A binder for this site on a STAS/SEC14 domain-containing protein has to satisfy two kinds of chemistry at once. The mostly helical surface sets glutamates and an aspartate, which are costly to bury without a polar partner, right beside leucine, valine and methionine, which are better kept from water.

The target sequence is: MTTIQLQAEVSLADLLQGVQHLDSSSLEQFADEVMLLRAKRRAPSLSTAETDLLREINQGLPESTRLRFRDLKGKRDAATLTPAEHEELLAIIEQVEMRDVERLQALTKLAAIRNVSVRQLMHQLGLLPKHHE

The starting binder is a nanobody (VHH): QVQLQESGGGLVQAGDSLRLSCTTSGSLSSNALIGWFRQAPGEEREFGASITFRGFTLYADSVKGRFTISRDNAKNTVYLQMNSLKAEDTAVYYCAAISSFLSGSNQLELYWGQGTQVTVSS

Co-folded model of the target and the binder:
Amino acid sequence: MTTIQLQAEVSLADLLQGVQHLDSSSLEQFADEVMLLRAKRRAPSLSTAETDLLREINQGLPESTRLRFRDLKGKRDAATLTPAEHEELLAIIEQVEMRDVERLQALTKLAAIRNVSVRQLMHQLGLLPKHHE
Amino acid sequence: QVQLQESGGGLVQAGDSLRLSCTTSGSLSSNALIGWFRQAPGEEREFGASITFRGFTLYADSVKGRFTISRDNAKNTVYLQMNSLKAEDTAVYYCAAISSFLSGSNQLELYWGQGTQVTVSS
Repeated sequence: MTTIQLQAEVSLADLLQGVQHLDSSSLEQFADEVMLLRAKRRAPSLSTAETDLLREINQGLPESTRLRFRDLKGKRDAATLTPAEHEELLAIIEQVEMRDVERLQALTKLAAIRNVSVRQLMHQLGLLPKHHE
Repeated sequence: QVQLQESGGGLVQAGDSLRLSCTTSGSLSSNALIGWFRQAPGEEREFGASITFRGFTLYADSVKGRFTISRDNAKNTVYLQMNSLKAEDTAVYYCAAISSFLSGSNQLELYWGQGTQVTVSS
């Protein structure tokens, strides 16, 4: 018995047209797999744990939190905060600082996995400004 | 425009305590996490502890329970109280400023002091 294997060229345009037919769940899964493939090509081998840590390190504040924080800081600087707004500002500051700690903790964990210093990790990830080395 | 100055290093015996100080100035004084890293000869700088402006702390497992980080914001100074010192704690200790989301930037930056030597004799 002879098995014949055929290889066809598929253009990017063909792929993009094909993905238009995916349902929402399949499209999300496809996007996740493409992002993972890109990450694997850019970096050493990634585990699920490393991917989760990278996501945490790169995650910024939610936009709504950033905008509210900016607004409340402006009112503080203008001395127009109400007592309720003052309490809200303190809660947001606490939330922001907890995010700072979580990011640093994720950096230390990933640095340990990669057997590098936190500074070396930040350089590997492209996070250090050019003039801070 | 960030300046970090460590002090308090020296030669002590195993079991002793030592307190390091880090005075900060410049644009990051109120908007940065301040941390202590240490570097033994021939090794990379290792994270030890950090503290936010509002007082949230993070400790490496190797120092948890023995070291306490604290800050006095009126003096722009962060302290590292090191108790029950061991020979393996011998290192140059560096103060570092670590960027915070409070600055309005998501970019991670790390600024170093000149370091202070801690030597623990057995």

All structures and judgments about binding here come from computation, not experiment. Numbering runs sequentially along each chain and follows no antibody scheme. Every change is in the binder, and each step is made from, and compared with, the best design so far.

The first step is F56R/N106Y. In CDR2, F56 lies against target E94, E97 and M98, while N106 in CDR3 makes a backbone hydrogen bond to target R103. The pair ranks better and is carried forward. The binder shifts, with R56 resting on target E94 and M98, and Y106 keeping the backbone bond while reaching target M35 and N58. Arginine probably suits the acidic helix and tyrosine covers more surface, though this step cannot divide the credit.

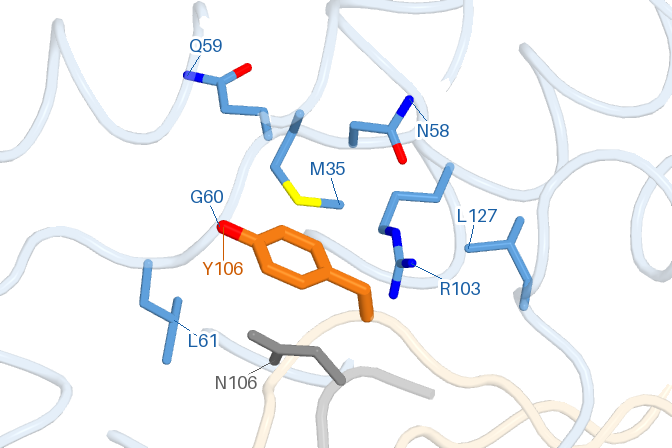
N106Y is shown with the old side chain in gray, the new one in orange, and target residues, including M35, N58 and R103, in blue. In every panel, a dashed line is a polar contact in that particular model; a bond that most other predictions lack is treated as absent in the text.

G55A/L108H alters a CDR2 glycine that grazes target E94 and a CDR3 leucine that leans on target R103 and pairs backbones with target L127. The result ranks far worse. In a shifted pose, A55 finds no stable partner, and H108 keeps the backbone pairing but leaves target R103. A polar ring may be a poor substitute for leucine, or the CDR2 turn may need glycine's flexibility.

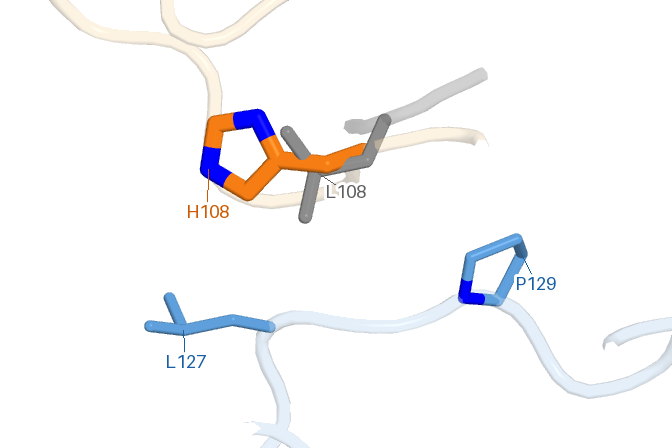
L108H is shown by target L127 and P129, with the old binder laid onto the new pose.

R56F/Y106N/Q107L restores the starting residues where R56 meets target E94 and M98 and Y106 meets target M35 and N58. It also replaces CDR3's Q107, which lies along target L127, L128 and P129. By the model, this design is far less likely to bind. The pose moves, N106 holds only its backbone bond, and binder L107 touches target L127 and P129. Giving up the arginine and tyrosine is the likely cost.

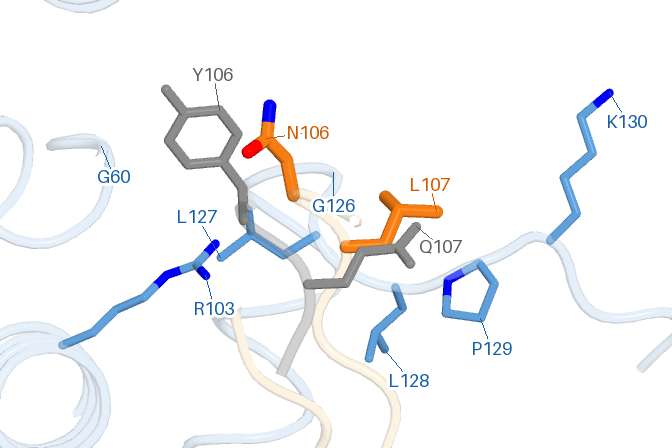
Y106N and Q107L appear with target G60, R103 and G126 through K130.

In R54G/Q107R, the outgoing CDR2 arginine forms a salt bridge with target E87 and rests on target L90, and the glutamine follows the target's L127 to P129 loop. This step ranks far worse. The binder repositions, G54 makes a backbone hydrogen bond to target E97, and R107 only brushes the surface. Lost charge pairing and a looser hold on the loop could both contribute.

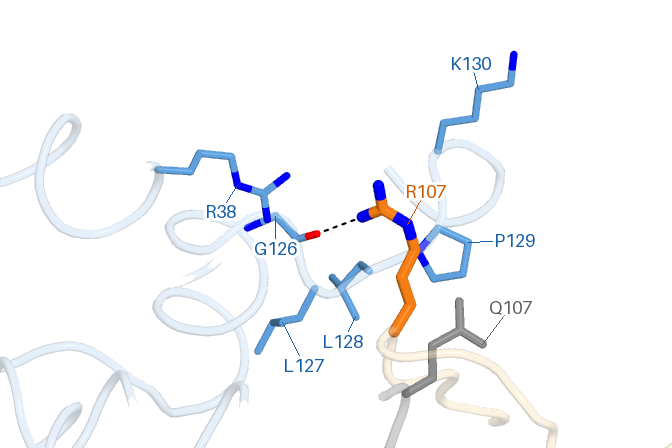
Q107R is drawn with target R38 and G126 through K130.

L33T changes a CDR1 leucine that sits against target E97 and V101. It ranks better and becomes the best design so far. T33 still touches the valine and now hydrogen bonds to the glutamate. Threonine seems to match this mixed patch, offering a hydroxyl to the carboxylate while retaining some nonpolar surface.

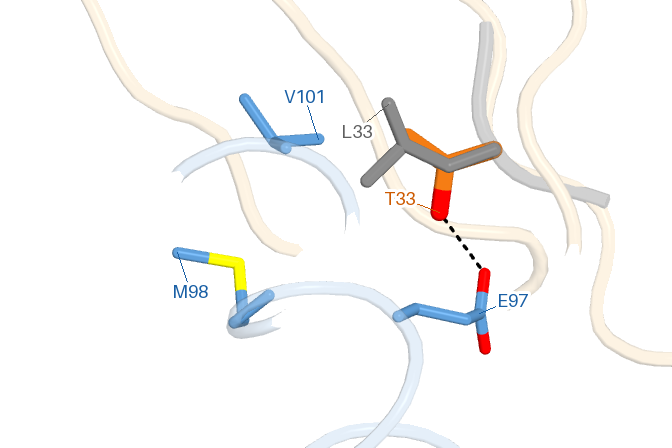
L33T is shown beside target E97, M98 and V101.

Next comes N31K/F101S/L110D. CDR1's N31 skims target I93 and E97. In CDR3, F101 touches target P129, and L110 covers target L104 and M122 with a backbone hydrogen bond to target R119. The model makes binding far less likely. K31 and S101 have only glancing contacts, and D110 retains just target M122. A plausible cause is the carboxylate placed on a hydrophobic patch, although the other changes may share the blame.

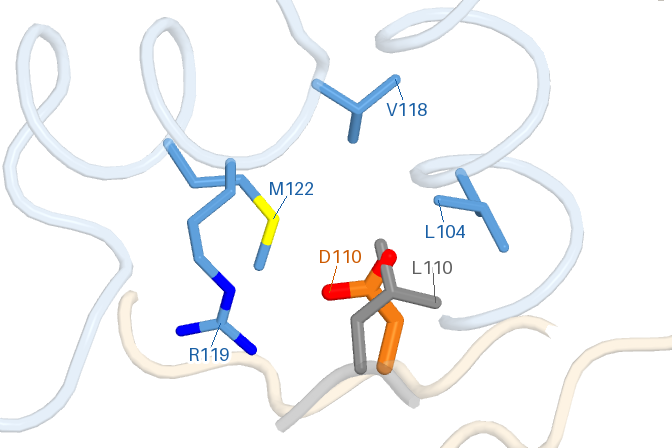
L110D appears with target L104, V118, R119 and M122.

F53W/R54G/Y106G involves CDR2's F53, whose backbone bonds to target E97, along with R54, the partner of target E87, and Y106, which now nestles among target M35, N58, G126 and L127. The combination ranks far worse. W53 scarcely reaches target E97, G54 has no lasting contact, and G106 keeps only the backbone bond to target R103. Stripping large side chains from two loops probably removes too much of the interface.

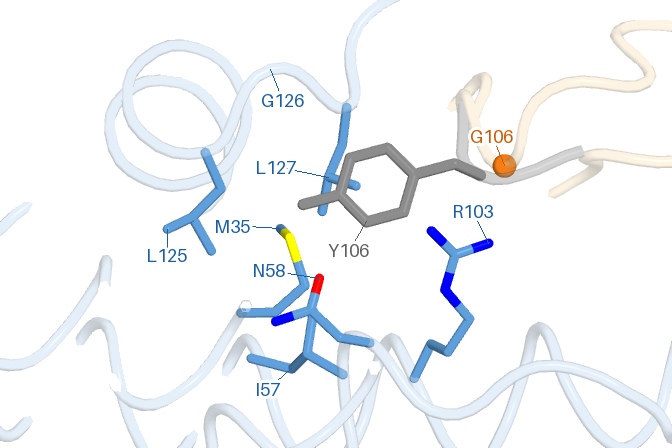
Y106G is shown among target M35, N58, R103 and L125 through L127.

F53R/Q107L/L110V replaces the phenylalanine bonded to target E97, the glutamine along target L127 to P129, and the leucine over target L104 and M122. This design is more likely to bind, by the model, and all three changes are kept. R53 preserves the backbone bond, binder L107 touches target L127, and V110 covers the same hydrophobic pair. Nearby, binder I98 gains target V101 and binder L108 gains target M122. The smaller valine may let CDR3 settle closer, and the added positive charge may complement the acidic helix.

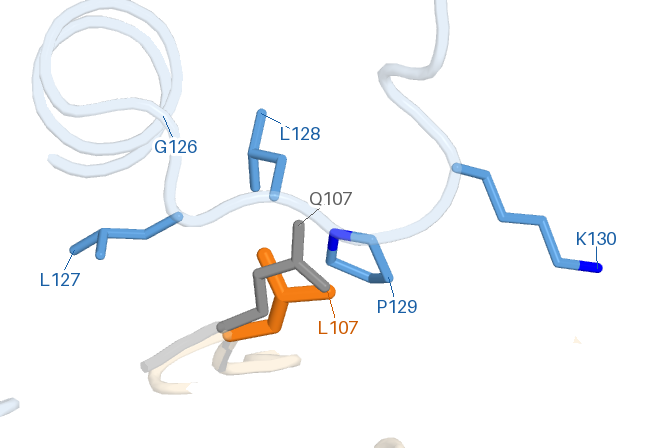
Q107L is drawn alongside target G126 through K130.

R53I/F101M/V110T acts on R53, with its backbone bond to target E97, on F101, which now has no regular partner, and on V110, over target L104 and M122. It ranks far worse. I53 hardly meets target E97, M101 stays unengaged, and T110 loses target M122. The lost bond and charge at binder position 53, or a hydroxyl on the hydrophobic patch, could account for the drop.

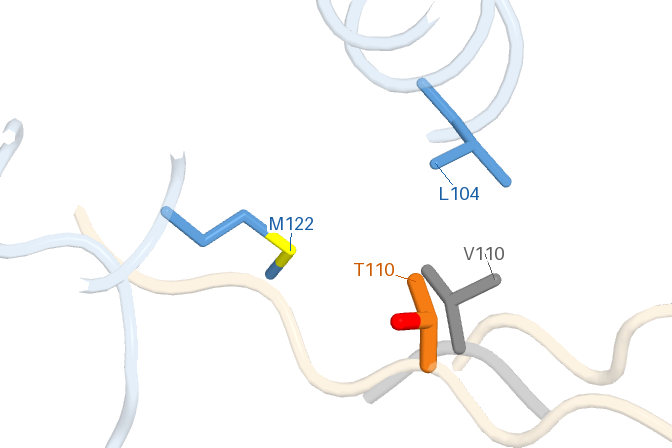
V110T is shown with target L104 and M122.

E109N removes the charge from a CDR3 residue that lies against target P129. The ranking is about the same, and the change is not adopted. N109 touches the same proline, which suggests that this contact does not depend on a carboxylate.

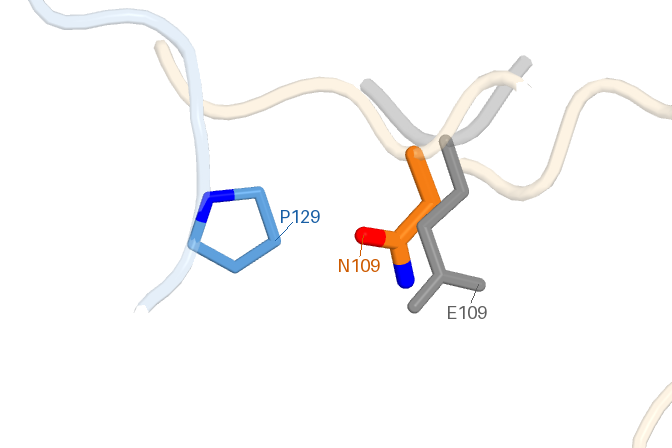
E109N appears next to target P129.

L107Q returns glutamine to the position where the binder's leucine touches target L127. By the model, binding is about as likely as before, so leucine stays. Q107 contacts target L127 and P129. Either residue appears to serve, implying that the earlier gain from F53R/Q107L/L110V comes mainly from one or both of the other changes.

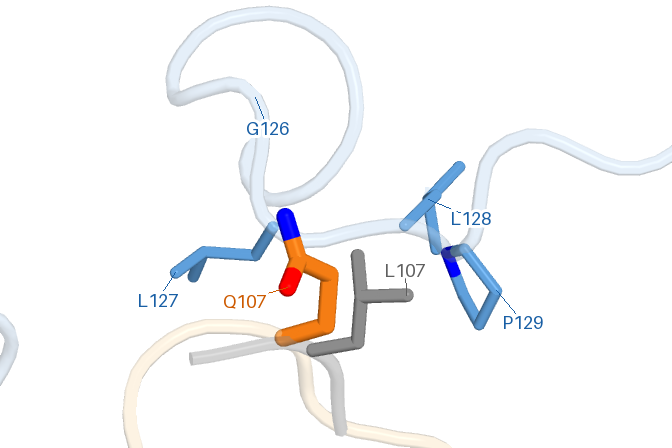
L107Q is shown by target G126 through P129.

L58Y/F101Y/L107R swaps a CDR2 leucine on target M98, the unengaged F101, and the leucine on target L127. The design ranks worse. Y58 keeps the methionine contact, Y101 reaches target P129 and H131, and R107 hydrogen bonds to the backbone of target L128. Meanwhile, binder T52 loses target M98 and binder L108 loses target M122. New contacts near the target's tail may not repay lost packing on its helices.

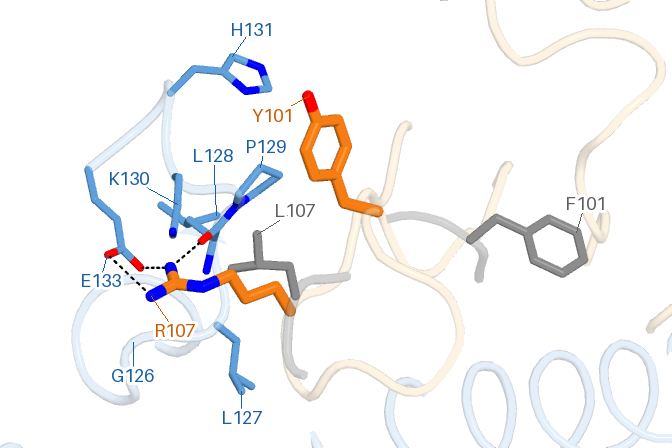
L107R and F101Y are drawn with target G126 through H131 and E133.

S50E changes a small CDR2 residue that sits against target V101. On its own, it ranks far worse. E50 still touches the valine, but binder T52, L58 and L108 lose packing with target E97, M98 and M122, respectively. Glutamate probably crowds this spot, and it brings a negative charge onto a nonpolar residue in an already acidic helix.

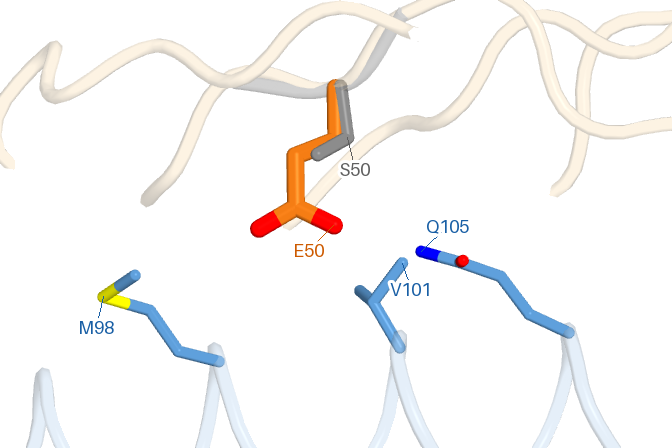
S50E is shown with target M98, V101 and Q105.

R54G/E109Y takes the arginine from target E87 and L90 and the glutamate from target P129. The model rates this design less likely to bind. Y109 keeps the proline contact, whereas G54 merely grazes target E94 and E97. Since binder position 109 has already tolerated losing its charge, the missing salt bridge is the likelier cause.

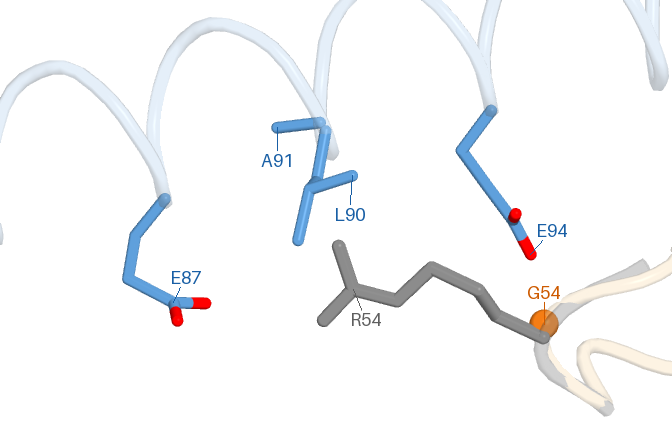
R54G appears with target E87, L90, A91 and E94.

S50N/R53K exchanges the serine on target V101 and the arginine whose backbone bonds to target E97. The pair ranks worse. Both new residues keep those contacts, but binder I98 no longer touches target V101. Asparagine's extra bulk may disturb packing around the valine, though an effect of the lysine cannot be excluded.

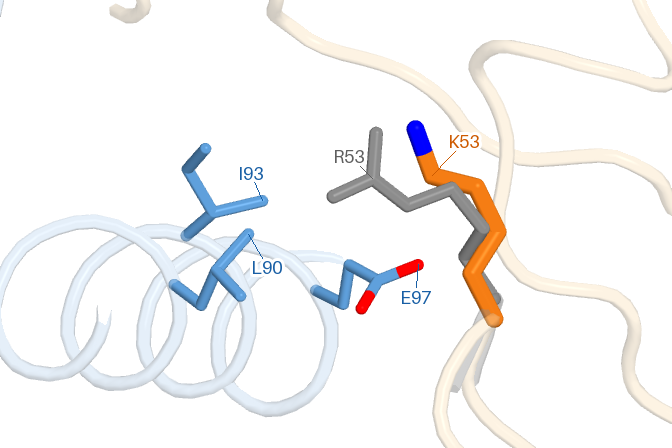
R53K is shown near target L90, I93 and E97.

L58I/L108Y changes the leucine on target M98 and the leucine that lies against target D100 and M122 while pairing backbones with target L127. Binding becomes far less likely, by the model. I58 keeps its contact, and Y108 keeps target M122 and the backbone pairing but trades target D100 for target R103 and L107. The contacts do not readily explain so large a fall, though the ring may be too bulky.

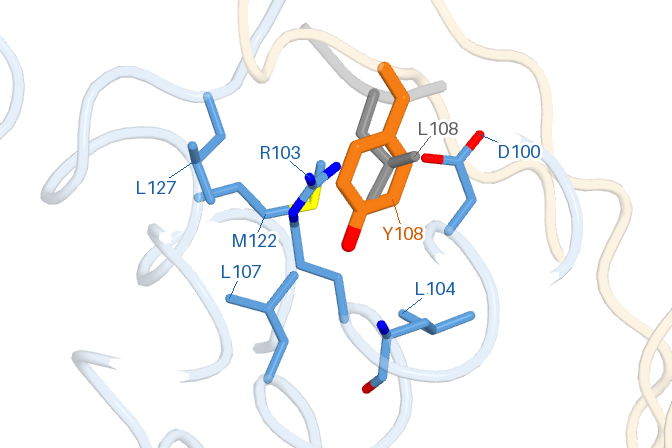
L108Y is drawn among target D100, R103, L104, L107, M122 and L127.

R56F, made alone, replaces the arginine lying on target E94 and M98. It ranks worse. F56 touches the same two residues, but binder T52 and L58 both lose target M98. This isolates a preference for arginine, probably because its positive tip complements the glutamate while its aliphatic stem lies along the methionine.

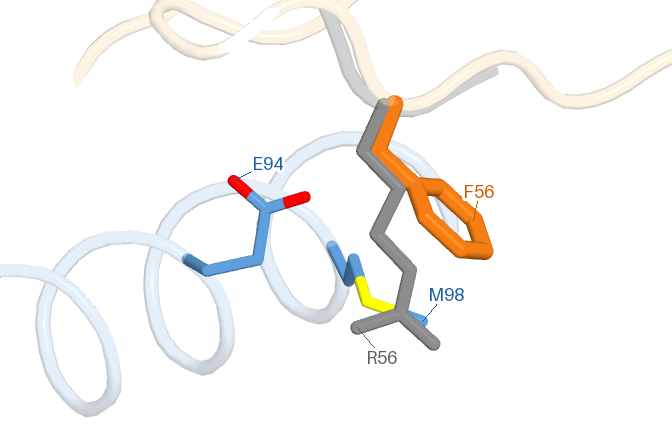
R56F is shown beside target E94 and M98.

L107V/L108P alters adjacent binder leucines, the first touching target L127 and the second pairing with that residue's backbone while contacting target D100 and M122. The step ranks far worse. V107 touches target M122 and L127, and P108 meets target D100 and R103, but the backbone pairing disappears and binder V110 loses target M122. Proline has no amide hydrogen to donate and restricts the chain, which likely disrupts this stretch of CDR3.

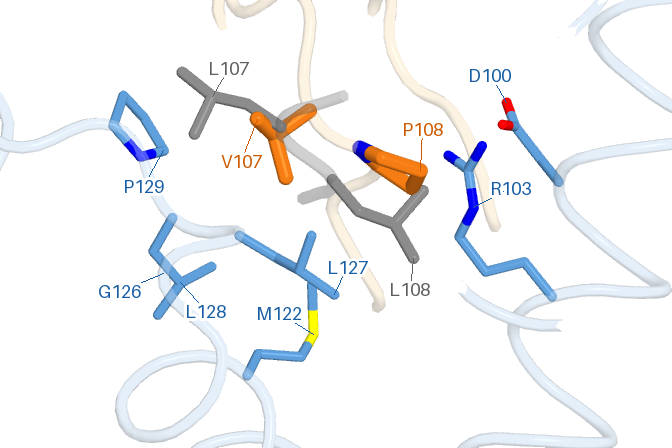
L108P and L107V appear with target D100, R103, M122 and G126 through P129.

The best design overall carries L33T/F53R/F56R/N106Y/Q107L/L110V. It ranks far better than the start, and its interface is predicted with confidence.

Its sequence is: QVQLQESGGGLVQAGDSLRLSCTTSGSLSSNATIGWFRQAPGEEREFGASITRRGRTLYADSVKGRFTISRDNAKNTVYLQMNSLKAEDTAVYYCAAISSFLSGSYLLEVYWGQGTQVTVSS

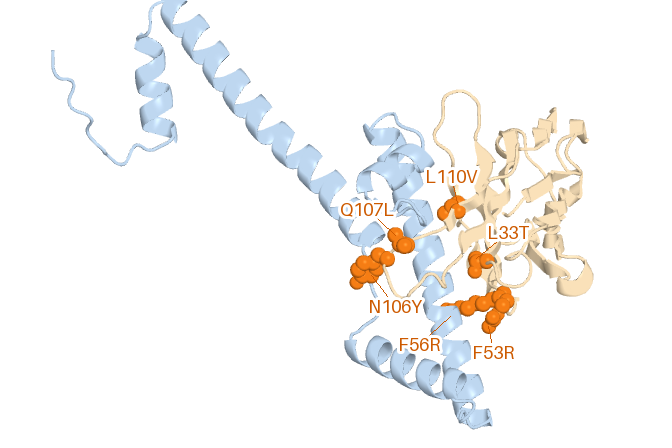
The whole final complex is shown with the target in pale blue, the binder in pale orange, and side chains that differ from the start as orange spheres.

Along the target's acidic helix, the predictions favor hydrogen bond donors and positive charge. The clearest cases, each tested alone, are binder T33 at target E97 and binder R56 at target E94 and M98. Binder R54 pairs with target E87, and every design lacking it ranks lower, though always with other changes present. Binder R53 bonds through its backbone, so the value of its side chain is less certain. Binder T52 and S100, never varied, add hydrogen bonds to target E94 and D100.

On the hydrophobic surface around target L104 and M122, the predictions favor moderate aliphatic side chains, namely binder V110 and L108, with the latter's backbone free to pair with target L127. They also lean toward tyrosine at binder position 106, although all these preferences rest on combined changes. Binder position 107 accepts leucine or glutamine, and 109 accepts glutamate or asparagine.

The predictions argue for keeping binder S50 small against target V101, and especially against glutamate there. Other binder choices to avoid, judging from the combinations that rank lower, are glycine at 54, a ring or proline at 108, and a polar or charged side chain at 110.